# Interface mutations in a minibinder against 1,4-alpha-glucan branching enzyme

The target was a bacterial 1,4-alpha-glucan branching enzyme.

Target sequence: MTRPVEGEHEHAREIRSTDEHEEHPGQTLVTTSHQVIRDWAEKRGARPATVPGTEHGGRPGVLRFDFPGFGGEGLQEISWDEWFKTFDERKLNFIYQEHTADGKQSNFFRLENPKRADA

Starting binder sequence: SKERTFLTFILSLSNGNPKLDRQLKKLAKKFKKEVKKNGGKVSKKMVRKYMKKLIRIQKQLGEYYGEAIETFLDFLDKQ

Folding the sequences together gives this model.
């Protein structure tokens, strides 16, 4: 983990290491820890990706995950190094769930810059 | 193509939530029909119309997609 979670996430539980988890199903979590994010994604079979054609100056534009079976068609897979470099450069928070309220594994995540108007 | 880029973006927001998935597929289908009516061309006005529809879905589902939407809009303004 390299930088603190910032912004107005007072109702989300901050996760700082892979040993920390939801307190109950459906809880919103927030992290900037690369290992937490990578472990979450890999448990879901997700791969780091971007939307082709959104590149800025040779760097990835829109960051996504390619989840098997869900909306990944046409995404461009990128390395974890490039994904996390872009994530950190944009000072993003990773907001996510481990399980839905009814206890199923959740693929919910969003990326948020706490300093932008709609963060 | 701009059509494929935008469709890839819309559908990539799917995450296994059935309500979200249905709304995104419906929006994608509607966007494809509008592009076809416009001779296969995507205008900035058309994209902004559909981004507003995505924002409505975002509000229904707790303000999802904020940074992704802003990054994509920034890309379009540079085209």
């Amino acid at each position: 983990m390299t930088r603190p979670v910032e912004g107005e996430h007072e109702h989300a539980r901050e996760i700082r290491s892979t040993d920390e988890h939801e307190e109950h199903p459906g809880q919103t979590l927030v992290t900037t820890s690369h290992q937490v994010i990578r472990d979450w994604a890999e448990k879901r079979g997700a791969r780091p990706a971007t939307v082709p054609g959104t590149e800025h100056g040779g760097r990835p534009g829109v960051l996504r995950f390619d989840f098997p079976g869900f909306g990944g068609e046409g995404l461009q897979e990128i390395s974890w190094d490039e994904w996390f470099k872009t994530f950190d450069e944009r000072k993003l928070n990773f907001i996510y769930q481990e399980h839905t309220a009814d206890g199923k594994q959740s693929n919910f995540f969003r990326l948020e810059n706490p300093k932008r108007a709609d963060a | 193509s701009k059509e494929r880029t935008f469709l890839t973006f819309i559908l990539s927001l799917s995450n296994g939530n059935p309500k979200l998935d249905r709304q995104l597929k419906k929006l994608a289908k509607k966007f494809k029909k509008e592009v076809k009516k416009n001779g296969g061309k995507v205008s900035k006005k058309m994209v902004r119309k559909y981004m507003k529809k995505l924002i409505r879905i975002q509000k229904q589902l707790g303000e999802y997609y904020g940074e992704a939407i802003e990054t994509f809009l920034d890309f379009l303004d540079k085209q």

All structures and binding outcomes here were computed, not measured.

## Helix 4 and helix 1

The first candidate carried Thr71Tyr, and its predicted effect on binding was neutral. In binder helix 4, Thr71 had rested against target Val62. The tyrosine kept that contact, extended to target His56, Gly61 and Arg90, and hydrogen-bonded to the arginine. The contacts did not explain why this wider reach brought no advantage, and threonine was retained.

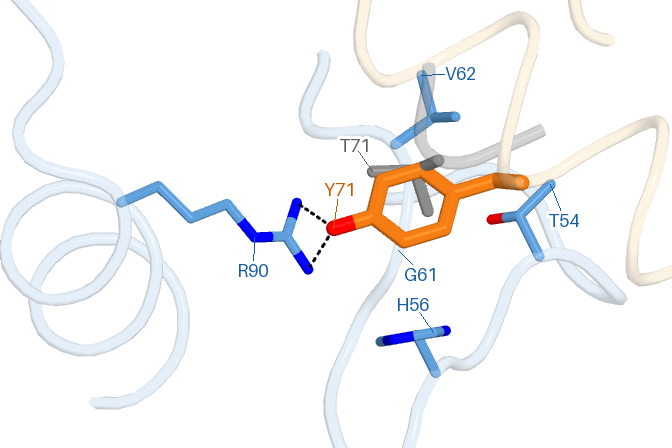
Thr71Tyr, with the old binder laid onto the new pose, showing the old side chain in gray, the new one in orange, and target Thr54, His56, Gly61, Val62 and Arg90 in blue. These views use one predicted model apiece and draw its polar contacts as dashes; the text counts only contacts that most of the models share.

Once Asp74Leu was introduced, the modelled interaction remained about as strong. Asp74, also in helix 4, had formed a salt bridge with target Arg116, whereas leucine only grazed that residue and target His56. A new salt bridge between binder Glu63 and target Arg110 may have offset the loss. The mutation was not kept.

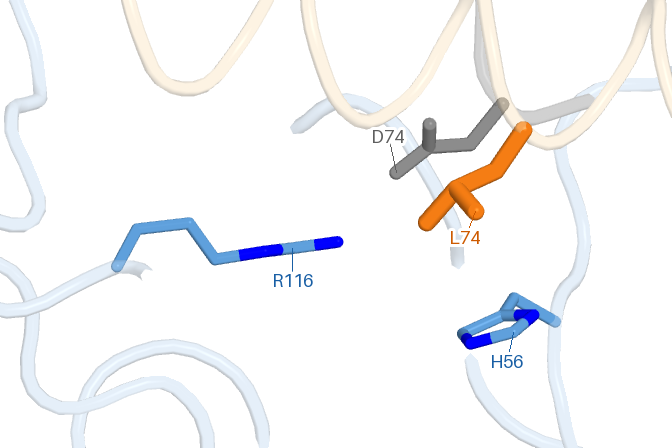
Asp74Leu beside target His56 and Arg116.

The Thr8Glu variant was predicted to associate less readily than the starting design and was discarded. In binder helix 1, Thr8 had lain against target Val51, Gly74 and Leu75. The variant could not be placed reliably, but a carboxylate would plausibly be costly to desolvate against this largely nonpolar patch.

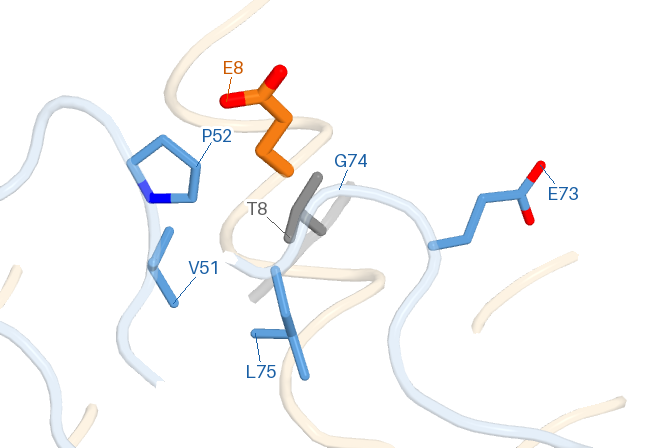
Thr8Glu with target Val51, Pro52, Glu73, Gly74 and Leu75.

## The loop before helix 4

According to the prediction, Glu63Leu made the binder no better or worse at holding the target. Glu63 had no consistent partner in the starting design, and leucine only brushed target Arg110, probably burying too little surface to matter. Glutamate stayed.

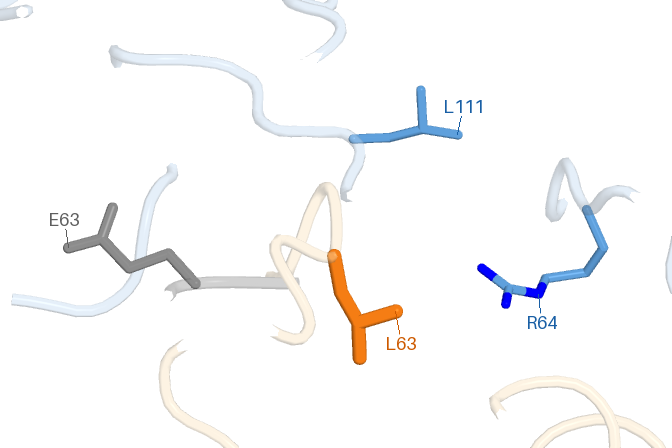
Glu63Leu near target Arg64 and Leu111, with the old binder superimposed on the new pose.

For Tyr64Trp, the computed effect on binding was neutral. Both aromatic side chains lay against target Phe108 and Arg110, suggesting that tyrosine already supplied the flat surface this patch could use. The starting sequence remained the best design so far.

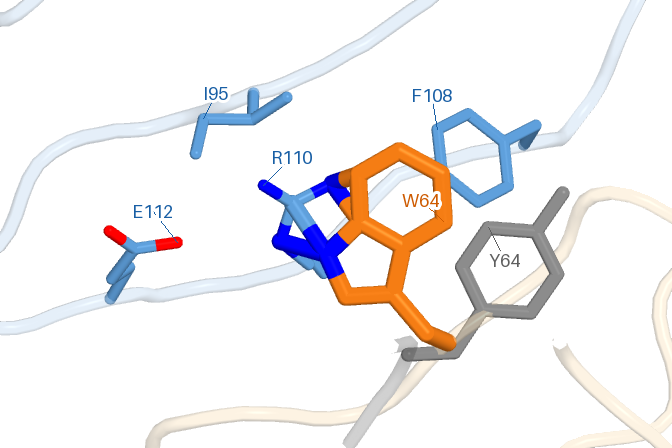
Tyr64Trp with target Ile95, Phe108, Arg110 and Glu112.

## Helix 4 opposite target Thr54

Once Phe75Ala was introduced, the predicted interaction strengthened greatly. Phe75 had contacted target Gly53 and Thr54. Alanine kept the Thr54 contact, and binder Gln79 gained a hydrogen bond to the backbone of target Gly53. The bulky ring may have crowded this target loop, with a methyl group letting the end of the helix settle closer. This candidate became the best design so far.

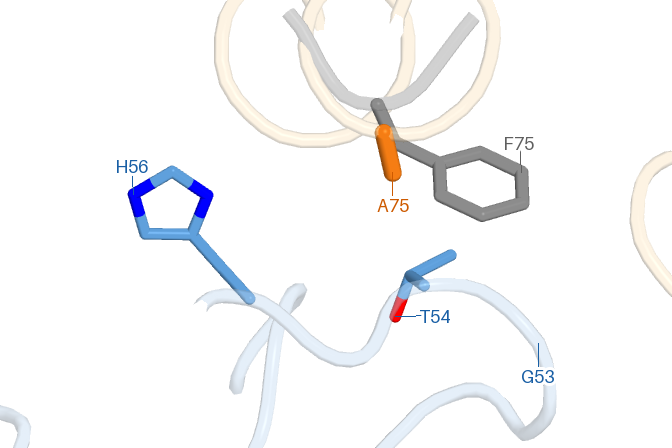
Phe75Ala opposite target Gly53, Thr54 and His56.

The Phe72Arg variant was expected to associate far less readily than the best design so far and was dropped. Phe72 had covered target Thr54 and Val62, and no dependable arrangement emerged with arginine. A flexible, charged side chain was presumably a poor substitute for a ring against their methyl groups.

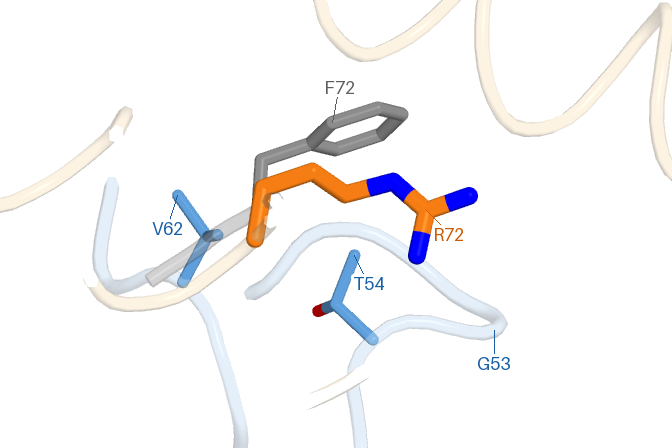
Phe72Arg with target Gly53, Thr54 and Val62.

## Positions facing target Phe70 and Arg116

According to the prediction, Gly16Phe and Glu70Ile together made the binder worse at holding the target. In the loop after helix 1, Gly16 had scarcely reached target Phe70, while phenylalanine met target Phe67, Phe70 and Asn107. In helix 4, isoleucine replaced a salt bridge to target Arg116 with simple packing. Binder Glu63 also lost a contact with target Phe108. These losses may have outweighed the new aromatic contacts, but neither mutation was tested alone, and neither was kept.

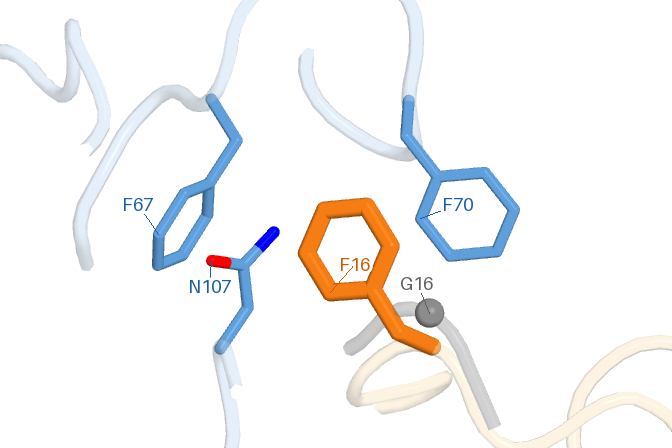
Gly16Phe with target Phe67, Phe70 and Asn107.

The next candidate carried Asp74Glu, with a neutral predicted effect on binding. In the design containing Ala75, binder Asp74 no longer had a stable partner, and the longer glutamate restored the salt bridge to target Arg116. Together with Asp74Leu, this suggested that a charge pair from this position contributed little, as is common where water competes for both partners. Aspartate was retained.

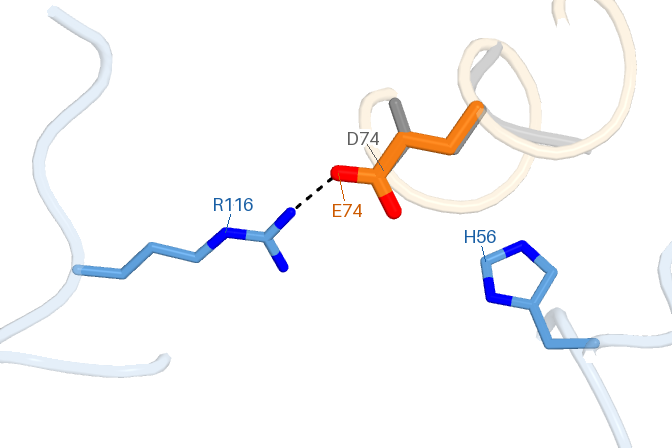
Asp74Glu beside target His56 and Arg116.

## The surface around target Val51 and Val62

Once Phe9Gln was introduced, the modelled interaction weakened sharply. From binder helix 1, Phe9 had spanned target Val51 and Val62. The glutamine variant's placement was uncertain, so its contacts could not be read, but a polar amide probably could not replace the ring's hydrophobic packing. Phenylalanine stayed.

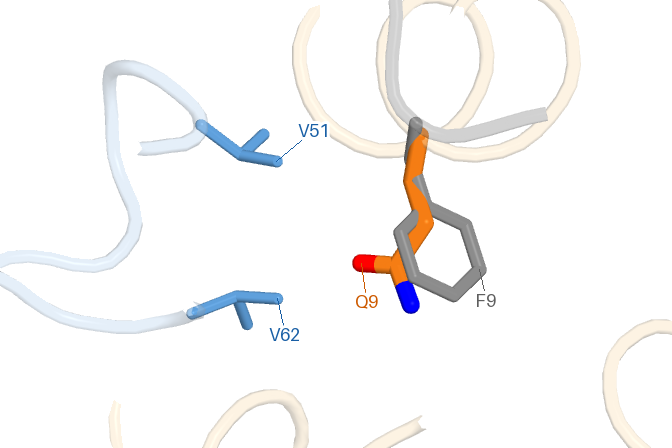
Phe9Gln opposite target Val51 and Val62.

The variant combining Thr8Ile and Lys78Ser was predicted to associate about as readily as the best design so far. Isoleucine preserved the contacts with target Val51, Gly74 and Leu75 and added Pro52. At binder position 78 in helix 4, lysine and serine both only skimmed target His56, and elsewhere binder Tyr65 lost contact with target Arg110. Position 8 thus appeared to tolerate a nonpolar, branched side chain better than an acidic one, although the paired mutations could have masked each other. Neither was carried forward.

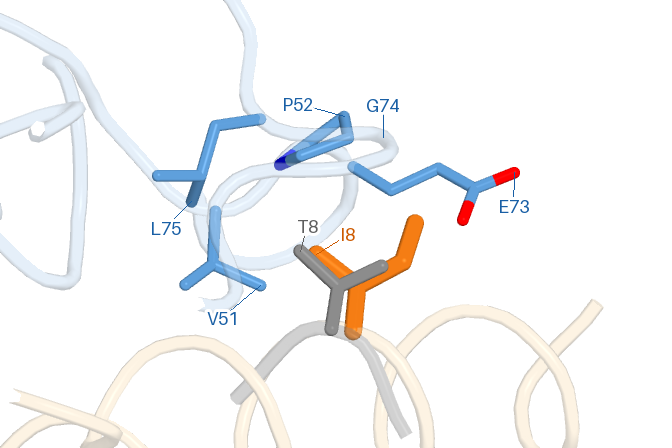
Thr8Ile with target Val51, Pro52, Glu73, Gly74 and Leu75.

According to the prediction, Phe9Leu with Phe72Thr made the binder much worse at holding the target. Leu9 hardly reached target Val51 and Val62, and Thr72 hardly reached target Thr54 and Val62, surfaces the two rings had covered. Since leucine is also hydrophobic, size and shape seemed to matter for this packing, though the loss could not be divided between the mutations. Both were discarded.

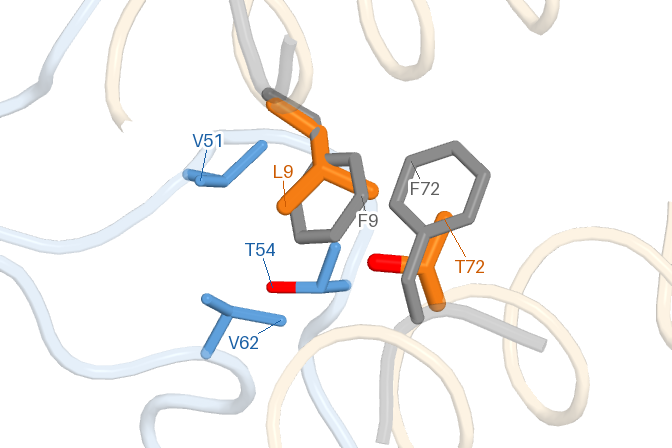
Phe9Leu and Phe72Thr with target Val51, Thr54 and Val62.

## The binder loops and the start of helix 4

For Ser14Leu together with Glu63His, the computed effect on binding was favorable. Both loop positions kept their partners, with residue 14 against target Phe70 and residue 63 against target Phe108. Leucine offers more nonpolar surface than serine, and histidine may suit an aromatic neighbor better than a carboxylate does, so either or both could have helped. The pair joined Phe75Ala in the best design so far.

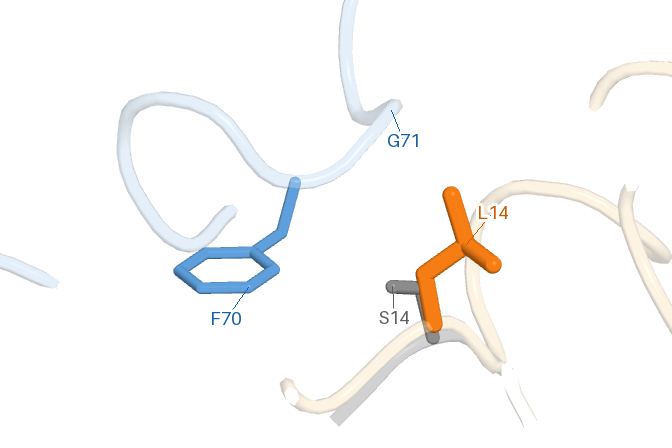
Ser14Leu beside target Phe70 and Gly71.

Once Ala68Pro was introduced, the predicted interaction weakened greatly. Alanine and proline alike made only glancing contact with target Val62. Elsewhere, binder Glu67 lost its salt bridge to target Arg90 and binder Leu11 left target Gly71, while binder Phe9 gained contact with target Arg64. Proline restricts the backbone and lacks an amide hydrogen, so it may have distorted helix 4 and shifted the wider interface. Alanine was retained.

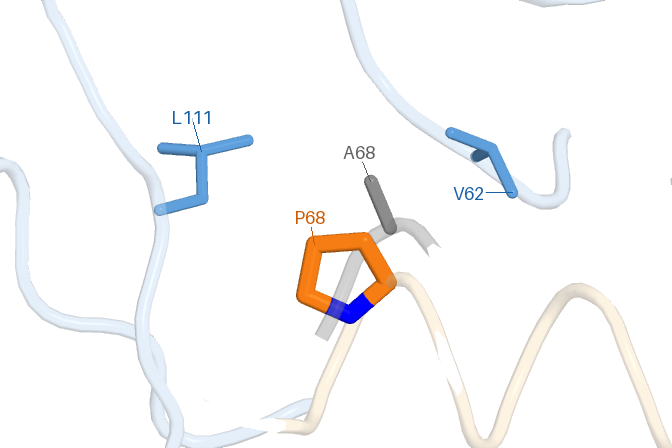
Ala68Pro near target Val62 and Leu111.

The Tyr65Gln variant was predicted to associate more readily than the best design so far, and replaced it. Tyr65, in the loop before helix 4, had made only marginal contact with target Phe109. Glutamine hydrogen-bonded to that residue's backbone and to target Arg64, and lay against target Arg110. Its amide, able both to donate and to accept hydrogen bonds, apparently matched these polar groups better than the bulky phenol had.

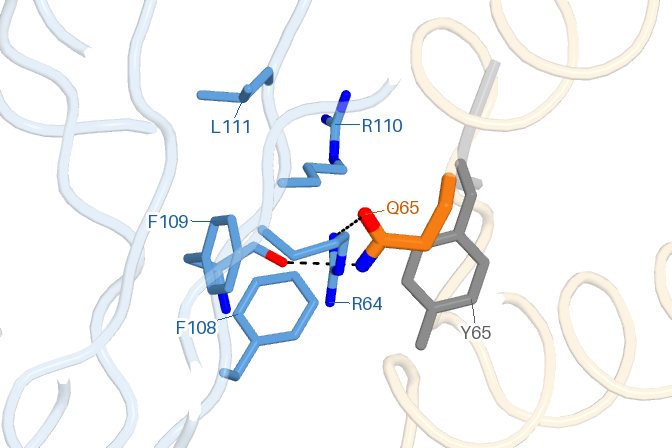
Tyr65Gln with target Arg64, Phe108, Phe109, Arg110 and Leu111.

According to the prediction, Gly16Ile and Glu67Tyr made the binder far worse at holding the target. Gly16 had grazed target Phe70, whereas isoleucine met target Phe108. Glu67 had formed a salt bridge with target Arg90 and contacted target Leu92 and Leu111; tyrosine lay against target Arg90, Leu92 and Arg116 without the charge pairing. Binder Tyr64 gained contact with target Ala119, but binder Leu11 and Asn15 parted from target Gly71 and Asn107, respectively, and binder Gln65 lost its bond to the target Phe109 backbone. Lost charge, added bulk or both may have unsettled the fit, and neither mutation was kept.

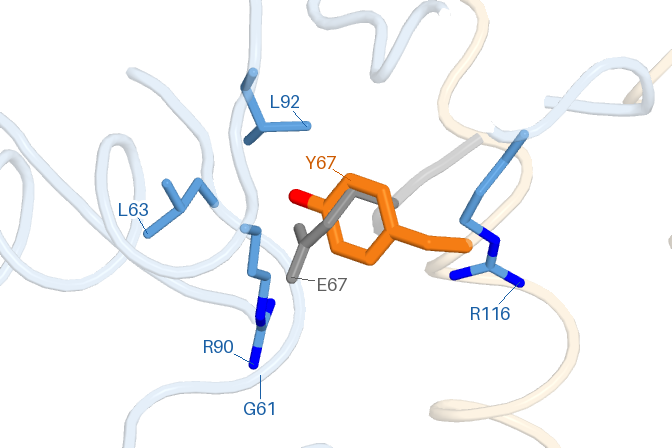
Glu67Tyr with target Gly61, Leu63, Arg90, Leu92 and Arg116, with the old binder superimposed on the new pose.

## The whole interface

The best design overall carried Ser14Leu, Glu63His, Tyr65Gln and Phe75Ala. Its interface was modelled with confidence, and its predicted binding was far better than that of the starting design.

Final binder sequence: SKERTFLTFILSLLNGNPKLDRQLKKLAKKFKKEVKKNGGKVSKKMVRKYMKKLIRIQKQLGHYQGEAIETFLDALDKQ

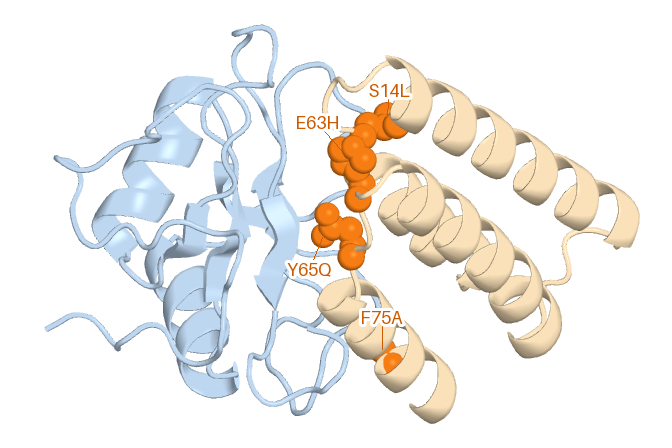
The final complex, with the target in pale blue, the binder in pale orange and the side chains that differ from the start as orange spheres.

The predictions favored a hydrophobic center in which binder Phe9 and Phe72 covered target Val51, Thr54 and Val62, flanked by threonine or isoleucine at binder position 8 and a small side chain at 75. They also favored polar partners for target Arg64, supplied by binder Ser12 and Gln65, with the glutamine also bonding to the target Phe109 backbone. Binder Leu14 and His63, facing target Phe70 and Phe108, were favored as a pair. Glutamates at binder positions 67 and 70, opposite target Arg90 and Arg116, seemed worth keeping, although each was replaced only alongside a mutation of binder Gly16.

In the binder, the predictions disfavored an acidic residue at 8, loss of the rings at 9 and 72, a bulky ring at 75, proline at 68, and bulk at 16 combined with loss of either glutamate. A larger side chain at 64 or 71, or a restored salt bridge from 74, brought no predicted gain in binding.